The starting design is a 91-residue minibinder that lays its second and third helices against an Rrf2 family transcriptional regulator from Caldithrix abyssi.

Target sequence: MLFSLKKEYDHAIRICGFLAGHYDQPEPIPVRRLAAGLLVSRPFATKIVYQLRVGGIISSEQGKYGGVRLKRPPETITLYDVLEAMGMGRMISECVLEEDFCPLPAPCKIHGFFMEQEARLVKVFQSRKIADFAFTEEDFEEKYRQHHHD

Starting binder sequence: NRRRKLSEEAAEIFERLVDDFNNDEDDEEILQIILEFMEASDDDDDDYFDEIERLFFFIMFKMDNGIDDEDEIRSSLRRLIDILRDIIDSQ

Binder helix 2 follows the target helix bearing P43, K47 and Y50, while helix 3 stretches from target R42 across V31 to the strand around S60. All structures and binding outcomes here are computed predictions rather than measurements. Each variant is built on the reference, the best design so far, and compared with it.

The first swap, F61->A, replaces a helix 3 ring resting on target S60, E61 and Q62. It has a roughly neutral influence on predicted binding. Alanine reaches only Q62, which suggests that the ring's other contacts contribute little.

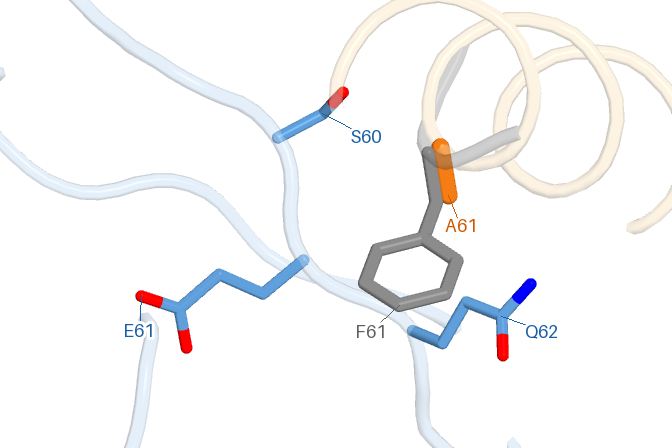
F61->A beside target S60, E61 and Q62, with the old side chain gray, the new one orange and target residues blue. Only one of the repeated predictions is pictured each time, with dashes for its possible hydrogen bonds; some don't hold up in repeat predictions, and the text doesn't count them.

In L31->A + E53->K + M63->Y, the original leucine touches target Y50 and the methionine grazes target R53. The glutamate pairs with target R42 and hydrogen-bonds to the backbone of target V31 and R32. The complex is likely far looser than with the reference. The model cannot place this binder reliably. Lysine facing arginine is a plausible cause, though not separable from the other swaps.

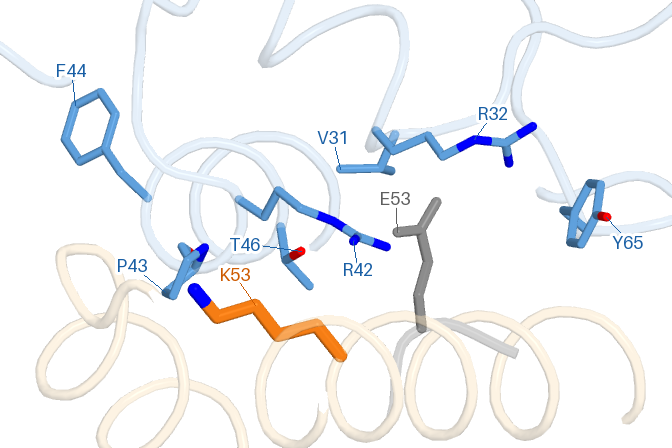
E53->K, laid onto the reference pose, near target V31, R32, R42 and T46.

D86->Q alters a helix 4 residue with no persistent target contact. Relative to the reference, it leaves the predicted association about the same. Glutamine also makes no lasting contact, as expected outside the interface.

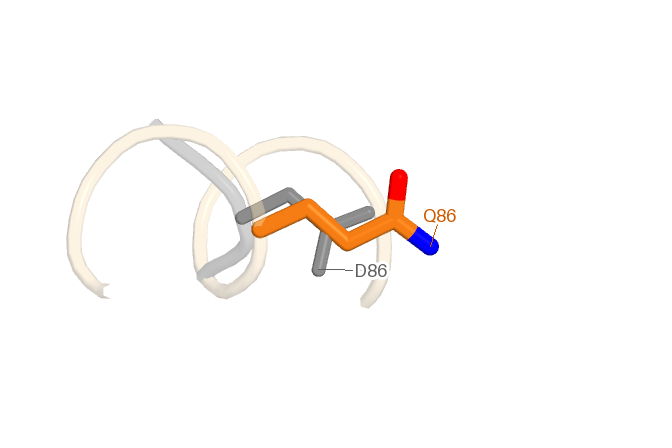
D86->Q, with no target residue near enough to draw.

E28->L removes a helix 2 glutamate that hydrogen-bonds to target Y50, through both backbone and side chain, and forms a salt bridge with target R53. The effect on predicted binding is negative. Leucine only brushes those residues, and a new hydrogen bond from binder D64 to target S60 apparently cannot compensate for the lost polar contacts.

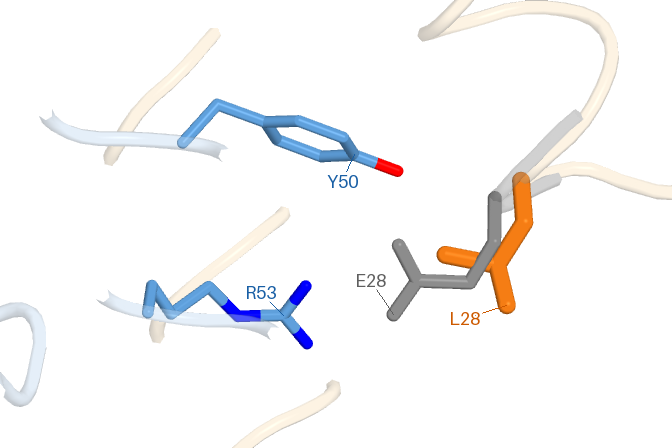
E28->L beside target Y50 and R53.

F57->T + F61->N + M63->E replaces the ring lying against target V31, V49, G67 and V68, the ring on target S60 to Q62, and the methionine near target R53. The variant shows greatly reduced predicted binding. Asparagine hydrogen-bonds to target S60, but threonine leaves the valine patch, E63 finds no steady partner, and binder E28 loses its salt bridge. Uncovering the nonpolar patch may be the main cost.

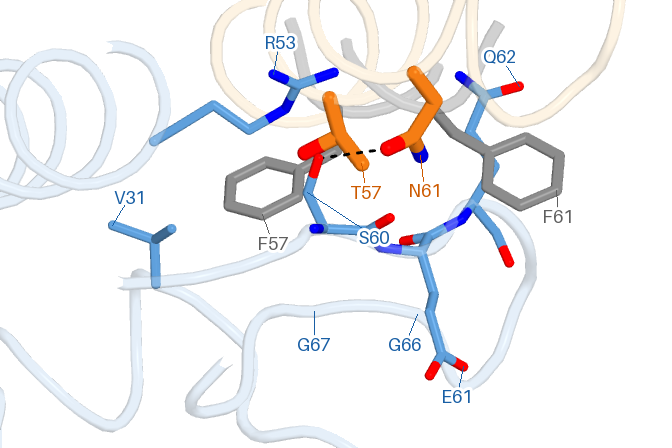
F57->T + F61->N among target V31, R53, S60, E61 and Q62.

E28->G + F57->W + F61->N changes the binder's contacts with target Y50 and R53, the valine patch and the S60 strand. It is expected to lower affinity sharply. No dependable binding arrangement emerges. Glycine cannot form a salt bridge and tryptophan may crowd the patch, but their shares are unknown.

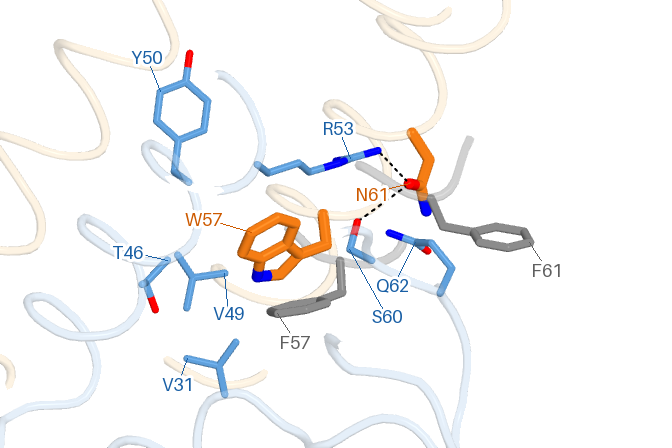
F57->W + F61->N near target V31, V49, S60 and Q62.

D43->W + F56->T + D64->P replaces a loop residue skimming target P43, a ring against target T46 and Y50, and an aspartate paired with target R53. Together these swaps strongly disfavor binding in the model, which finds no convincing placement. Proline may distort helix 3 while removing a charge, and threonine offers much less nonpolar surface than phenylalanine.

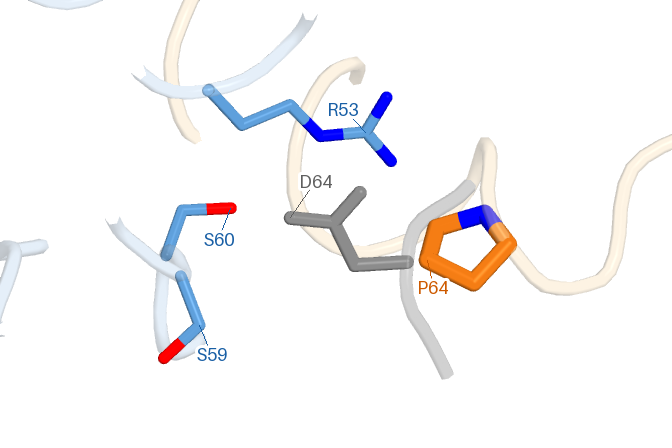
D64->P near target R53, S59 and S60.

E53->D shortens the binder acid that links target R42 with the backbone of target V31 and R32. The complex is likely about as tight as with the reference. Aspartate loses the backbone hydrogen bonds but keeps the salt bridge, suggesting that charge matters more here than reach.

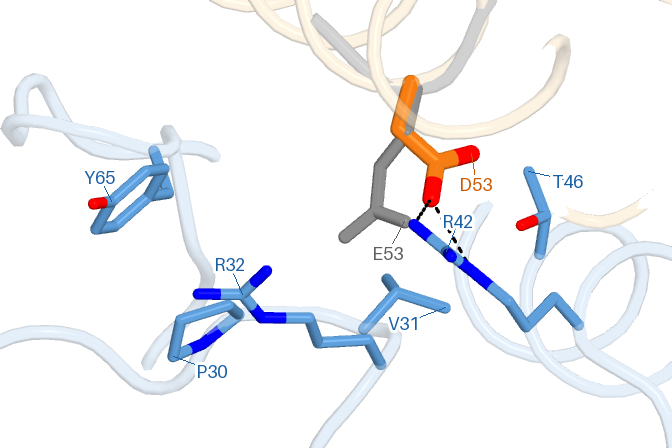
E53->D near target V31, R32 and R42.

E28->A + L35->V + E39->L falls entirely in helix 2. The original E28 binds target Y50 and R53, L35 touches target T46, K47 and Y50, and E39 pairs with target K47 while lying near the like-charged target E8. Relative to the reference, the swaps weaken the predicted association. Alanine keeps only the backbone bond to Y50 and valine loses T46. These losses may outweigh the new leucine's contacts with target P43, F44 and K47.

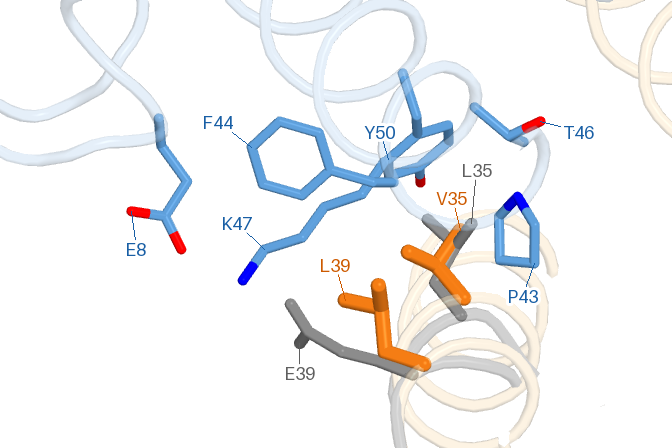
L35->V + E39->L near target E8, P43, F44, T46, K47 and Y50.

E28->K reverses the charge of the binder residue that engages target Y50 and R53. Its effect on computed binding is negative. Lysine makes only glancing contact with Y50 and cannot pair with arginine, which probably explains the decline.

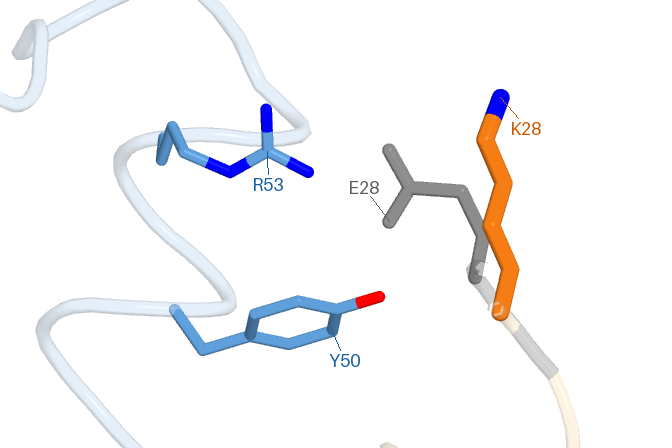
E28->K beside target Y50 and R53.

E28->D + E39->F + F61->Y alters the acids paired with target R53 and K47, along with the ring on target S60 to Q62. The variant shows much poorer predicted binding. Its position on the target is uncertain, so contacts offer no explanation. Aspartate might fall short of its partners, or phenylalanine might be too bulky.

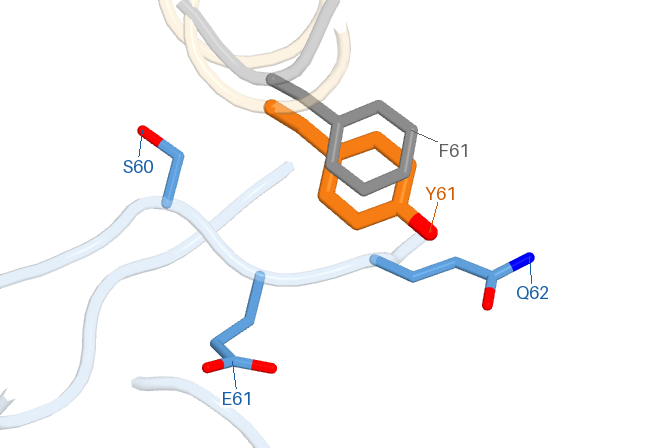
F61->Y near target S60, E61 and Q62.

E39->M + F49->Y + M63->L replaces the acid between target K47 and E8, a ring against target R42 and P43, and the methionine grazing target R53. It is expected to raise affinity, and the variant becomes the reference. Methionine gives up the salt bridge but escapes the like charge and spreads over target P43, F44 and K47. Tyrosine adds hydrogen bonds to target T46 and the R42 backbone, while L63 remains peripheral. Either of the first two changes could account for the gain.

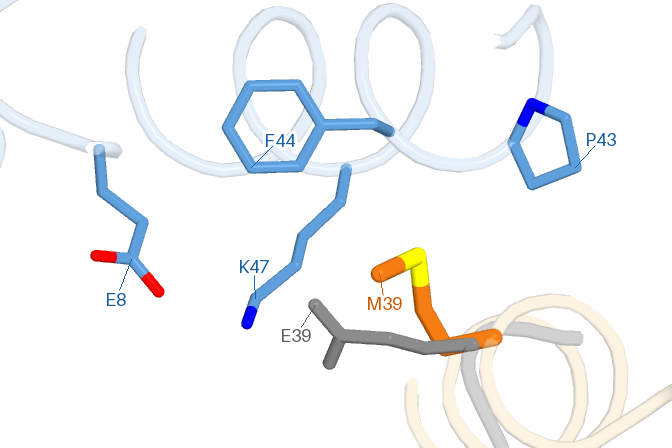
E39->M near target E8, P43, F44 and K47.

L35->W enlarges the binder side chain seated against target T46, K47 and Y50. It strongly disfavors modelled binding. Tryptophan keeps K47 and Y50, but binder E28 loses a hydrogen bond to Y50 and binder M39 loses target P43 and F44. The large ring probably displaces its neighbours along helix 2.

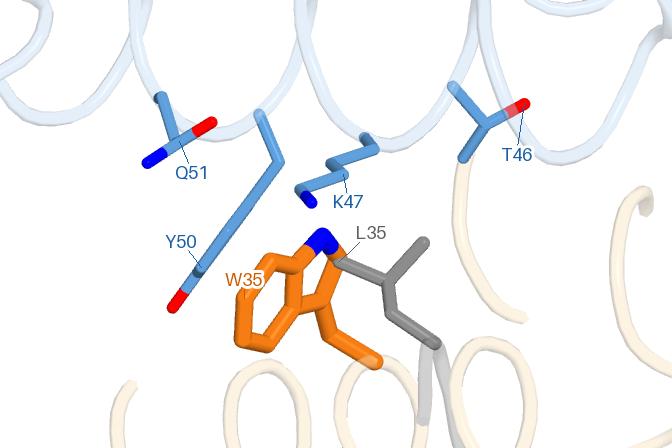
L35->W near target T46, K47, Y50 and Q51.

M39->E + D46->E + D50->E changes the methionine on target P43, F44 and K47 and both aspartates paired with target R42. In this reference, D50 also pairs with target R32. The complex is likely looser than with the reference. E46 keeps its salt bridge, but E50 loses its charge pairing, and E39 regains the K47 salt bridge at the price of nonpolar contact and proximity to target E8. Either position 39 or 50 may be responsible.

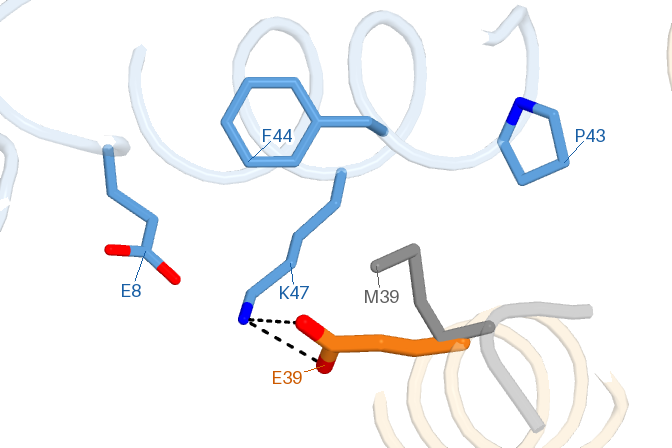
M39->E near target E8, P43, F44 and K47.

L35->I substitutes an isomer for the leucine touching target T46, K47 and Y50. It strengthens the predicted association, and this variant becomes the reference, retaining M39, Y49 and L63. Isoleucine touches K47 and Y50 but no longer T46, so the contacts do not explain the gain. Its branching may simply fit better.

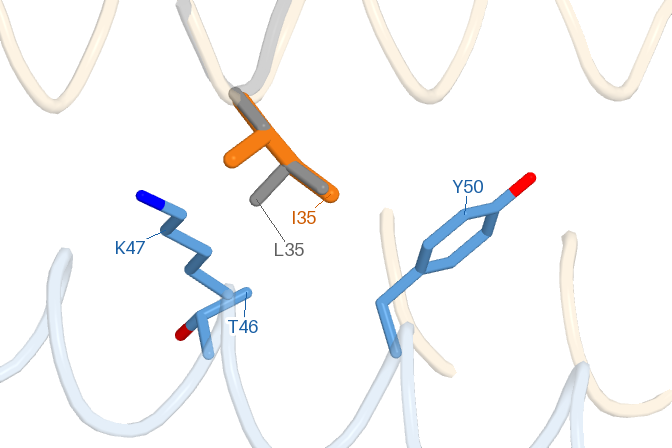
L35->I near target T46, K47 and Y50.

Q32->Y + F57->V + L63->D replaces the glutamine on target Y50, the ring on target V31, V49 and V68, and the leucine near target R53. The effect on predicted binding is strongly negative. Tyrosine only brushes Y50, aspartate has no stable partner, and valine meets target G66 instead of the valine patch. Binder M60 and F61 also change partners, consistent with helix 3 shifting once the ring is gone.

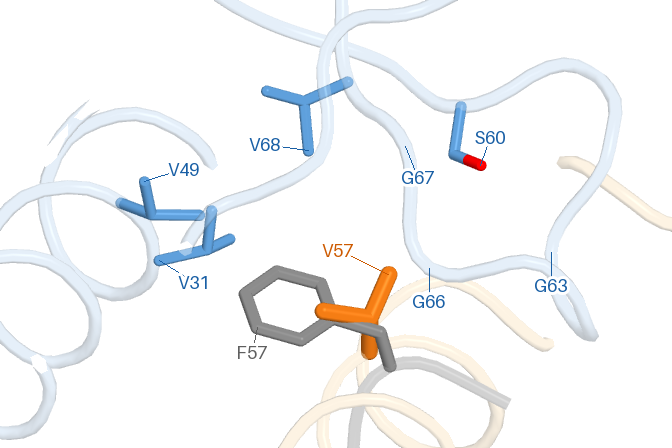
F57->V near target V31, V49, G66 and V68.

E28->A trims the binder glutamate bound to target Y50 and R53 to a methyl group. The variant shows reduced predicted binding. Only the backbone hydrogen bond to Y50 survives. As with leucine and lysine, losing the carboxylate is the likely cause.

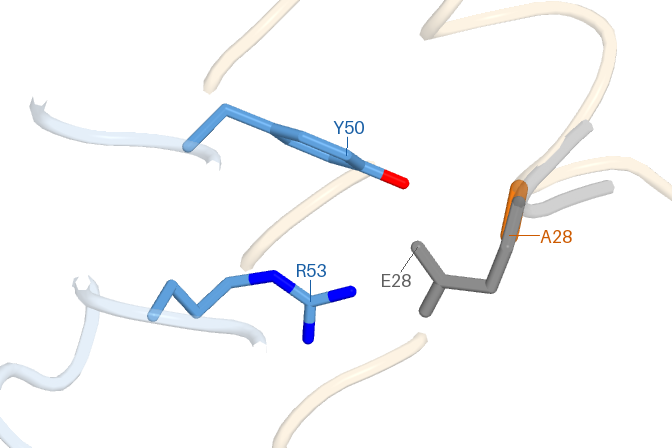
E28->A beside target Y50 and R53.

The best design overall carries L35->I + E39->M + F49->Y + M63->L. It is predicted to bind far better than the starting design, with a confidently modelled interface.

Final binder sequence: NRRRKLSEEAAEIFERLVDDFNNDEDDEEILQIIIEFMMASDDDDDDYYDEIERLFFFIMFKLDNGIDDEDEIRSSLRRLIDILRDIIDSQ

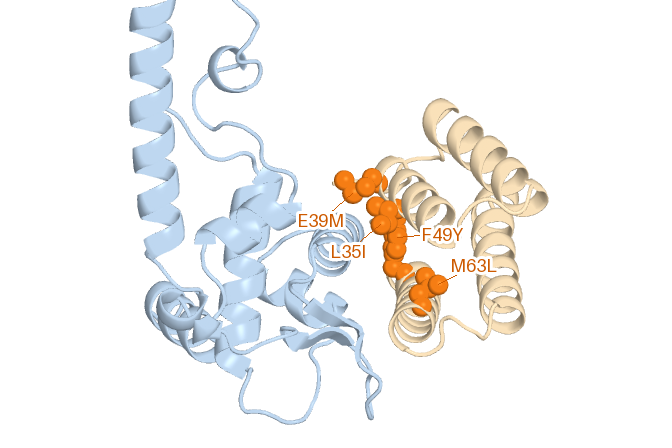
The final complex, with the target pale blue, the binder pale orange and side chains that differ from the start as orange spheres.

Against this target, the predictions favor a nonpolar centre flanked by acids that meet arginines. Binder E28 is the best-supported requirement, engaging target Y50 and R53, with D64 also pairing with R53. Binder D46, D50 and E53 surround target R42, and position 53 accepts either acid. In the centre, binder L31, I35, F56 and M60 gather around target Y50, and isoleucine is the preferred residue among those tried at 35. Binder F57 covers the target's valine patch, while M39 and Y49 flank target P43. Support for those last three comes only from combined swaps, and the tyrosine's hydrogen bonds do not persist in the final model. Binder position 61 tolerates alanine, and 86 tolerates glutamine.

The predictions argue most directly against removing the acid at binder position 28 or placing tryptophan at 35. Less directly, they argue against small side chains at 56 or 57, a positive charge at 53 and proline at 64.